# Designing an antibody Fv against an antibiotic biosynthesis monooxygenase

The target is an antibiotic biosynthesis monooxygenase from Actinomycetes: MVVFVNRLVLTGSAAELEQRYAKVADFMRAQDGIIRYRLLRSRKDPSVYFNVAEWTDQERFDRALKDPRFRSLLAPVLEVVTGEPYVTDVVLAGEAVQVG

The starting Fv, numbered sequentially along each chain, is: VH: EVQLQESGPSLVKPSQTLSLTCSVTGDSVKDGLWSWIRKFPGNKLEYMGYITIYGTTKYHPSLKSRISITRDTSKNQYYLQLNSVTTEDTATYYCARGNLYYWGQGTSVTVSS VL: DIVLTQSPATLSVTPGDSVSLSCRASQSIFFLLHWYQQKSHESPRLLIKYADDLESGIPSRFSGSGSGTDFTLSINSVETEDFGMYFCQQAYKLNHTFGGGTKLEIK

A model of the two together, with the target as the first chain:
Amino acid sequence: MVVFVNRLVLTGSAAELEQRYAKVADFMRAQDGIIRYRLLRSRKDPSVYFNVAEWTDQERFDRALKDPRFRSLLAPVLEVVTGEPYVTDVVLAGEAVQVG
Amino acid sequence: EVQLQESGPSLVKPSQTLSLTCSVTGDSVKDGLWSWIRKFPGNKLEYMGYITIYGTTKYHPSLKSRISITRDTSKNQYYLQLNSVTTEDTATYYCARGNLYYWGQGTSVTVSS
Amino acid sequence: DIVLTQSPATLSVTPGDSVSLSCRASQSIFFLLHWYQQKSHESPRLLIKYADDLESGIPSRFSGSGSGTDFTLSINSVETEDFGMYFCQQAYKLNHTFGGGTKLEIK
């Protein structure tokens, strides 16, 4: 499993980012290998967002990135934000302990 | 269409403060991220820093003790202040919009006695 | 900081030649690289977005390629108006960095 983490800084409006990102997210939800994604907004600095997406493996993630549809949907997003992307490995994980 | 124009002194003495203004038309300063970039003699470009749509700033680490970027949304302008300049700060200074598609014309600043 | 290394530093050509300019990043920046042209006493002019996306109004003799760490700007049949400086810029993270430039000059 690989986790894509992208720190985003707004260069345009938050509403535009969220609206345009939703279309990228719809594409990504349909791709083989996607597990889950979240778009997060910093409480400390509302110009900062985090995209966190879990994928089954690097190969499926790379295939989604190379799809021409991805780049065409991403282009409008890049007009209102700039990122700092990381592809990461999970080195520690856990579930909440159930009570009862 | 976004247009940016730098203004300020062309000559500053060492140890003084360099102050530049960027006037913006075709967009509102409050609605974007705005940057300062400089080009040294020899054509080397340095990204100096930015101010966000919420007024927060980030600066190049080599400048962080000397640089200030501010804005006045009522005048649709944003500003560069660089303290304690030396001859090494001689450069052409550009203002630019956050994705760097739109640059000002640049203003040449010489730091000399 | 992400270091962008451009080569060659100077490229001397005759109009009509085809050329390639190199930009290498110190770490992967995916496809998030822009190319600019700057002539004397002018501001930088955007040529290519995101490694290979030709900006509107730029002649089709310009093209870009690459991803990851190695990027190329190509000019097919150089014209006299193309002489000047060329810079790459990483669009990977804010506090963007630029290559040292390639000067394209007449032979």

Nothing here is measured: structures are predicted, and each effect on binding is a computed judgment of the interface.

1. What does VH Y54F + VL K93H do? VH Y54 hydrogen-bonds to target R41 and rests against P46 and S47, while VL K93 forms a salt bridge with target E84. The variant scores far below the start, with no reliable placement on the target. Losing either polar link could be responsible.

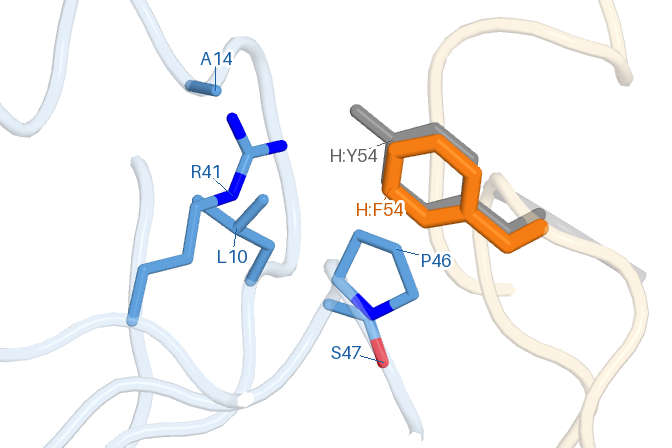
VH Y54F near target R41, P46 and S47, with the old side chain gray, the new one orange and target residues blue. These views use one predicted model apiece and draw its polar contacts as dashes; some don't hold up in repeat predictions, and the text doesn't count them.

2. How does VH I53V + VH N99V + VL A91P fare? VH I53 lies against target L10; the other two graze target E79 and T82, respectively. This trial also scores far below the start. No trustworthy complex emerges, so contacts cannot explain the drop.

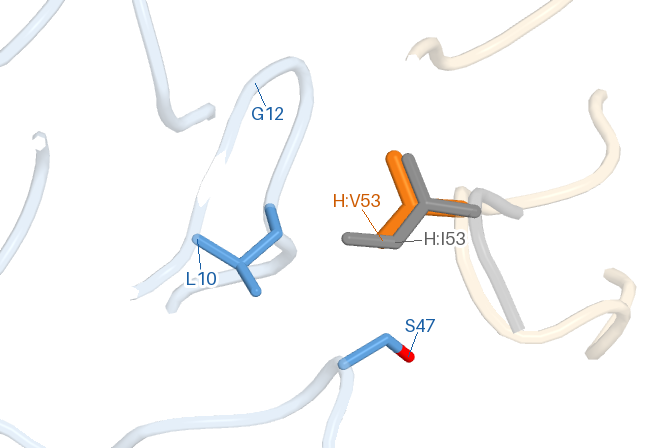
VH I53V beside target L10, G12 and S47.

3. What happens with VL K93T + VL L94T? The lysine pairs with target E84, and the leucine covers target V9 and T82. The result scores about level with the start, which is retained. The salt bridge disappears, but VL T94 adds a backbone hydrogen bond to target G83 and VH Y50 reaches target V9. Gains and losses may cancel.

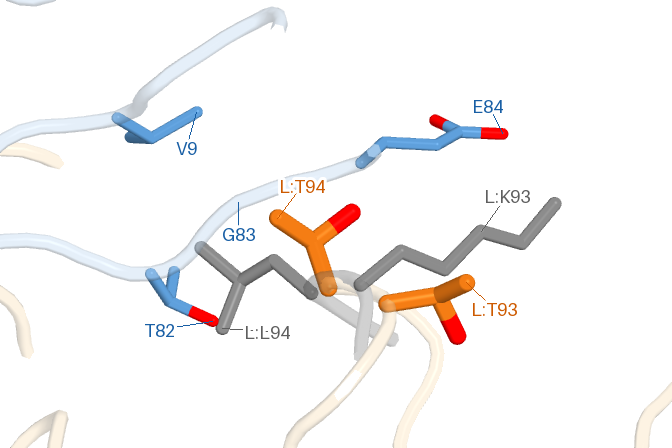
VL K93T + VL L94T with target V9, T82, G83 and E84.

4. What about VH G32Y + VH T56S? VH G32 brushes target T11, and VH T56 leans on target D45. The pair scores above the start and is kept. VH Y32 meets target G12, VH S56 hydrogen-bonds to target D45, and VH L33 gains a backbone hydrogen bond with target T11. A closer fit to either target loop may explain the gain.

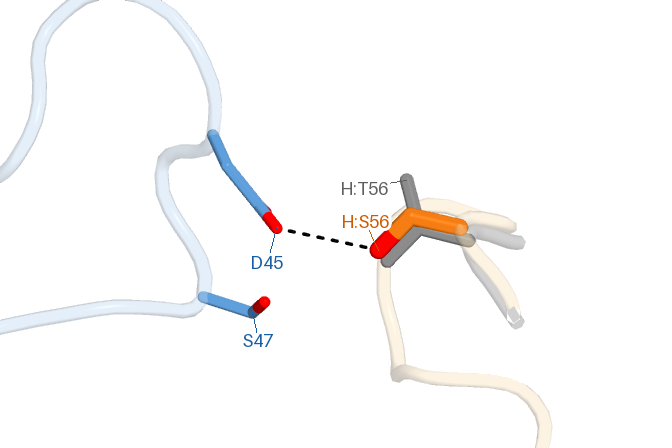
VH T56S beside target D45 and S47.

5. Where does VH D31S + VH I53L + VL L94T land? VH D31 skims target G12 and S13, VH I53 contacts target L10, and VL L94 covers target V9 and T82. It scores above the best design so far, and all three swaps carry forward. VH L53 spans target L10 and G12, and VL T94 again bonds to target G83. VL F30 and VL L32 gain contacts on the target's helices, although VL Y92 loses its hydrogen bond to target P85. The added nonpolar contact and backbone pairing plausibly outweigh that loss.

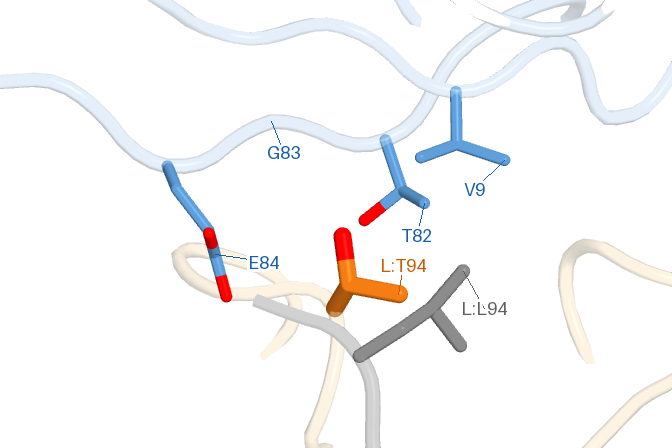
VL L94T among target V9, T82, G83 and E84.

6. What follows from VH Y32P + VH T52K + VL F30I? VH Y32 touches target G12, VH T52 hydrogen-bonds to target S47, and VL F30 sits against target L65 and F70. The combination scores far below the best design so far, and its placement is uncertain. Proline may distort its loop, or lysine may crowd target S47.

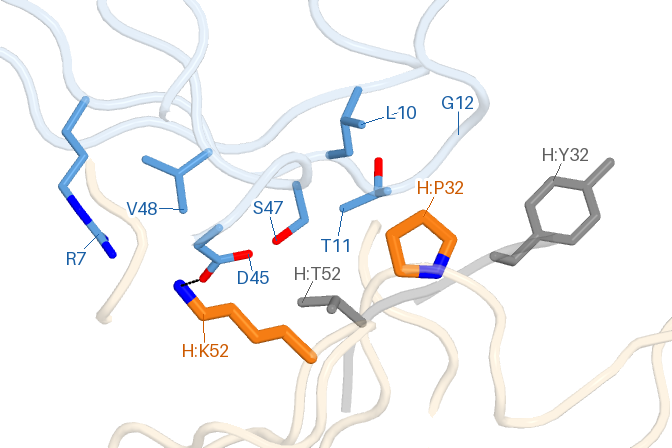
VH T52K + VH Y32P near target T11, G12 and S47.

7. How does VH Y32H + VH Y101K + VL T94R compare? VH Y32 contacts target G12, VH Y101 hydrogen-bonds to target E79, and VL T94 pairs with the backbone of target G83. This set scores below the best design so far. Both bonds vanish, and VH H32 makes only faint contact. VL R94 gains a salt bridge to target E84 but sits near target R7, where repulsion may offset it.

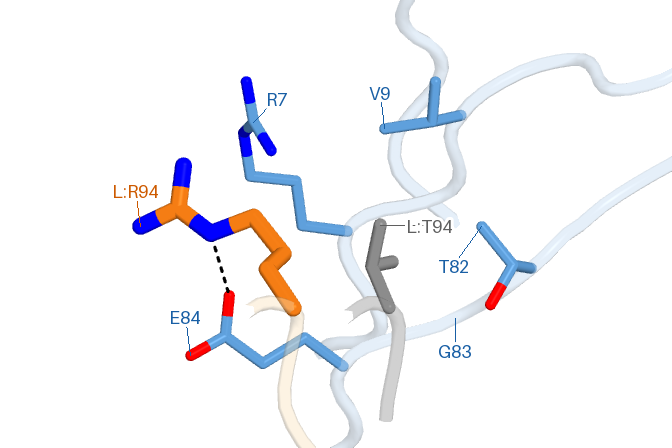
VL T94R with target R7, G83 and E84.

8. What is the effect of VH Y50D + VL F31Y? VH Y50 rests on target V9, and VL F31 nestles among target R71, L74 and L78. The variant scores far below the best design so far, without a dependable pose. Both swaps bring polar groups to largely nonpolar contacts, where shedding water could be costly.

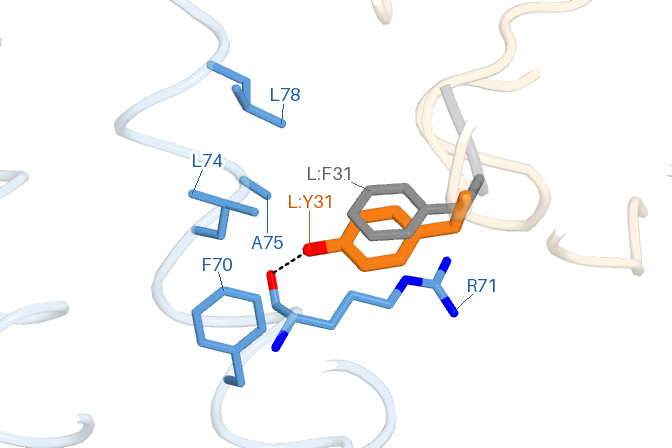
VL F31Y among target R71, L74 and L78.

9. What comes of VH Y32F + VH Y54I + VL T94K? VH Y32 meets target G12, while VH Y54 and VL T94 bond to target R41 and G83, respectively. Together the swaps score far below the best design so far, and no clear arrangement is predicted. Isoleucine cannot supply the tyrosine's hydrogen bond, though the other swaps may share the blame.

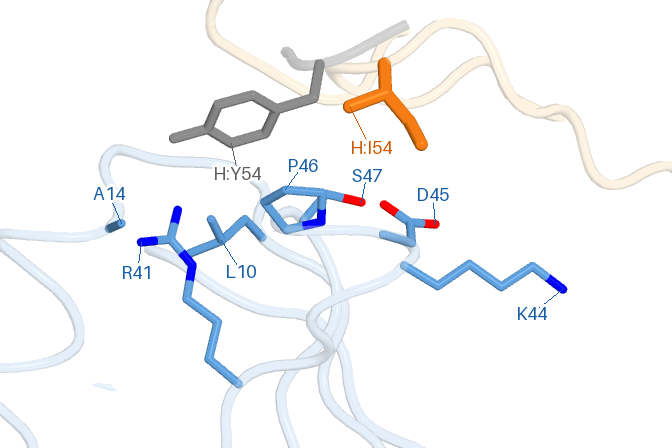
VH Y54I near target R41, P46 and S47.

10. What does VL L32I + VL K93N change? The leucine contacts target L78, and the lysine now only grazes target T82 and G83. Scoring above the best design so far, the pair is adopted. The new residues make much the same contacts. Elsewhere, VL K49 gains a salt bridge to target E79, VL T94 and VL H96 reach target V9 and T82, and VH K58 no longer sits near the like-charged target R7. The benefit therefore seems indirect.

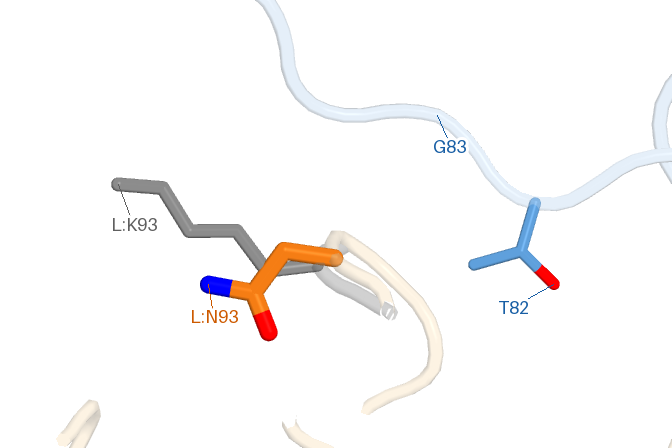
VL K93N beside target T82 and G83.

11. How does VH T52N + VL A91N + VL H96Y turn out? VH T52 both bonds to and presses against target S47; VL A91 brushes target T82, which VL H96 contacts more fully. The trial scores far below the best design so far. VL Y96 adds a hydrogen bond to target T82, but VH N52 retains only its hydrogen bond and VL K49 loses its salt bridge. Those losses may outweigh the added bond.

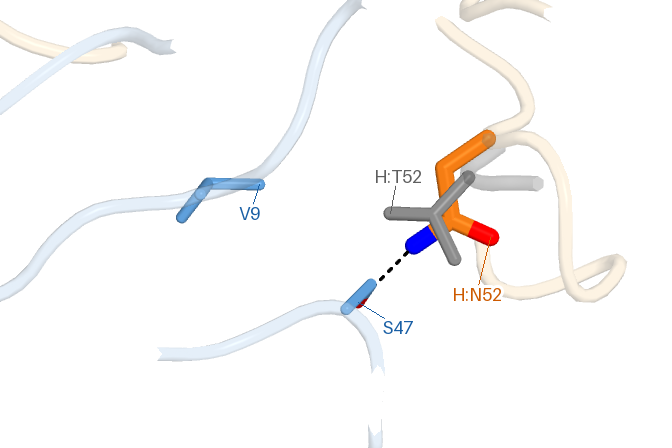
VH T52N with target V9 and S47.

12. What about VH Y50I + VH Y54F + VL H96Q? VH Y50 touches target V9, VH Y54 bonds to target R41, and VL H96 meets target T82. The result scores far below the best design so far and cannot be placed reliably. Suspicion again falls on losing the VH Y54 hydroxyl, although that change is not isolated.

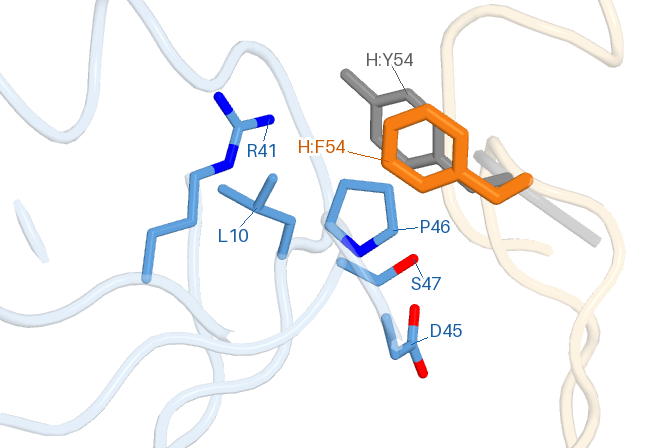
VH Y54F, laid onto the earlier design's pose, near target R41, P46 and S47.

13. Where does VL F30W + VL Y50L stand? VL F30 contacts target L65, F70 and L74; VL Y50 lies along target A75 and L78 and bonds to R71 and E79. The pair scores about even with the best design so far and is not kept. VL W30 also reaches target F4, while VL L50 and VH Y101 lose touch with target E79. Extra nonpolar contact may compensate for the missing hydrogen bonds.

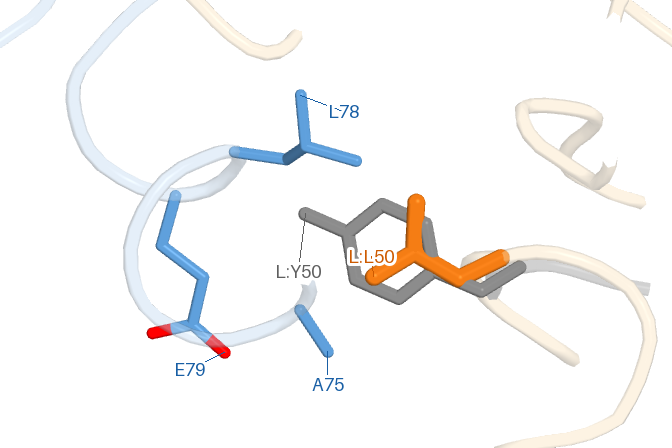
VL Y50L beside target A75, L78 and E79.

14. What happens with VH K58G + VH G98A + VL D53T? The first two residues skim target E84 and T11, respectively, and VL D53 has no lasting contact. This variant scores above the best design so far and replaces it. VH A98 settles against target T11 and VH N99 bonds to the backbone of target E79, though VL H96 loses its packing with target T82. Alanine's methyl may fill a small gap, but the other swaps could contribute without steady contacts.

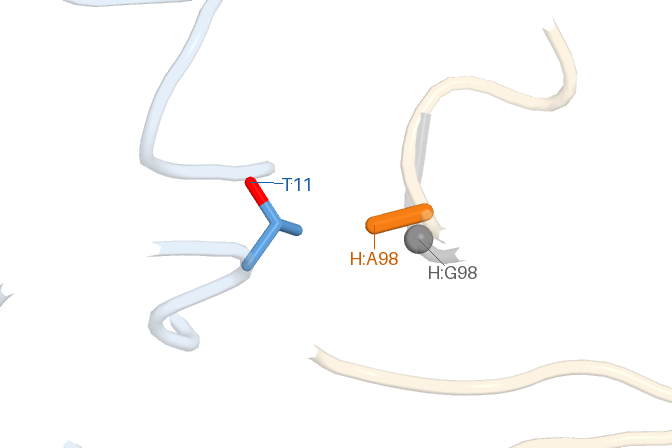
VH G98A beside target T11.

15. How does VH T52R + VL F31L + VL Y50V fare? VH T52 bonds to target S47, and the two VL rings line the target helix from R71 to E79. It scores far below the best design so far, leaving the pose unresolved. Arginine may be too bulky, and the smaller VL side chains may cover the helix poorly.

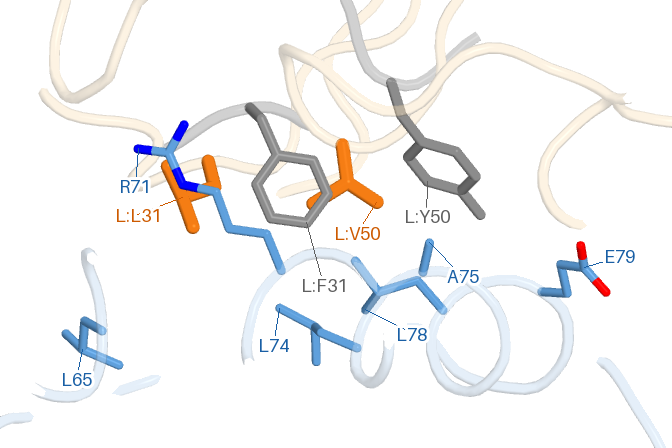
VL Y50V + VL F31L with target R71, L74, L78 and E79.

16. What does VH S31H + VH Y50F + VH L53M do? VH S31 brushes target T11 and G12, VH Y50 contacts target V9, and VH L53 spans target L10 and G12. The swaps score roughly level with the best design so far, which stays. VH M53 adds contact with target T11, and VH F50 still covers target V9, suggesting that the ring matters more there than the hydroxyl.

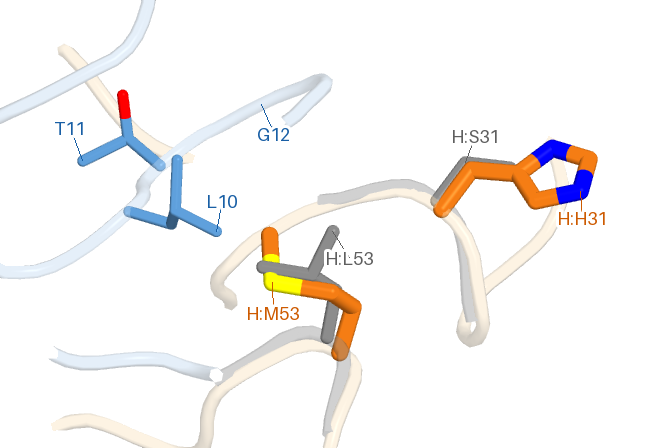
VH L53M + VH S31H near target L10, T11 and G12.

17. What results from VH L33D + VH S56Y? VH L33 lies against target T11 and pairs with its backbone, while VH S56 hydrogen-bonds to target D45 and S47. The pair scores far below the best design so far. VH Y56 bonds to the backbone of target K44, but the original bonds disappear, along with contacts made by VH L53, VH A98 and VH N99. Added charge or bulk may unseat neighboring loops.

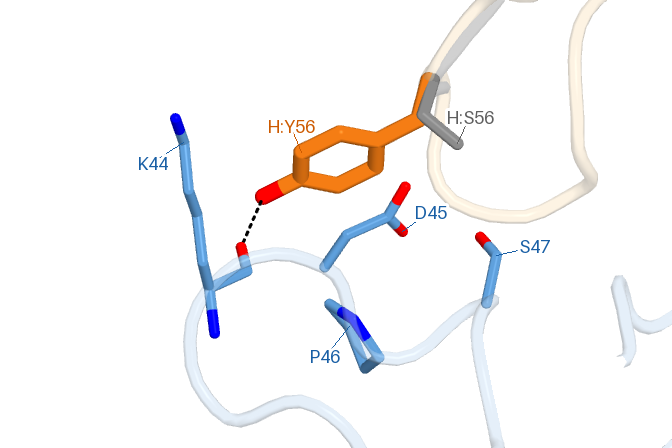
VH S56Y among target K44, D45, P46 and S47.

The overall best design comes from trial 14 and scores far above the start, with a confidently predicted interface. It carries D31S + G32Y + I53L + T56S + K58G + G98A in VH and L32I + D53T + K93N + L94T in VL.

Its sequence is: VH: EVQLQESGPSLVKPSQTLSLTCSVTGDSVKSYLWSWIRKFPGNKLEYMGYITLYGSTGYHPSLKSRISITRDTSKNQYYLQLNSVTTEDTATYYCARANLYYWGQGTSVTVSS VL: DIVLTQSPATLSVTPGDSVSLSCRASQSIFFILHWYQQKSHESPRLLIKYADTLESGIPSRFSGSGSGTDFTLSINSVETEDFGMYFCQQAYNTNHTFGGGTKLEIK

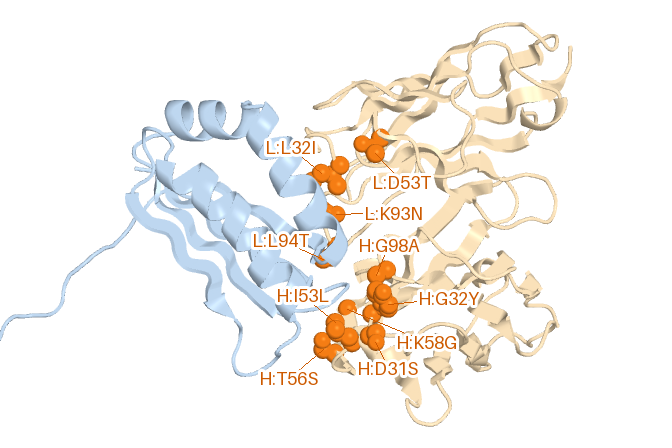
The final complex, with the target pale blue, the binder pale orange and side chains that differ from the start as orange spheres.

Because the swaps come in groups, preferences at single positions are inferences. Along the target's helices, the predictions favor nonpolar cover for L65, F70, L74 and L78, from aromatic rings at VL 30, 31 and 50 and from VL I32. Charged partners flank this patch: VL D52 for target R71, and VL K49 for target E79, which also takes hydrogen bonds from VL Y50, VH N99 and VH Y101.

On the target's loops and strands, they favor VH Y54 for target R41, and the small hydroxyl residues VH T52 and VH S56 for target S47 and D45. Target V9 to G12 suits a ring at VH 50, leucine or methionine at VH 53, and alanine at VH 98. VH L33 and VL T94 supply backbone pairing with target T11 and G83. The predictions disfavor combinations that replace VH Y54 or VL F31, enlarge VH 52 or 56, put aspartate at VH 33 or 50, or bring positive charge to VL 94, near target R7.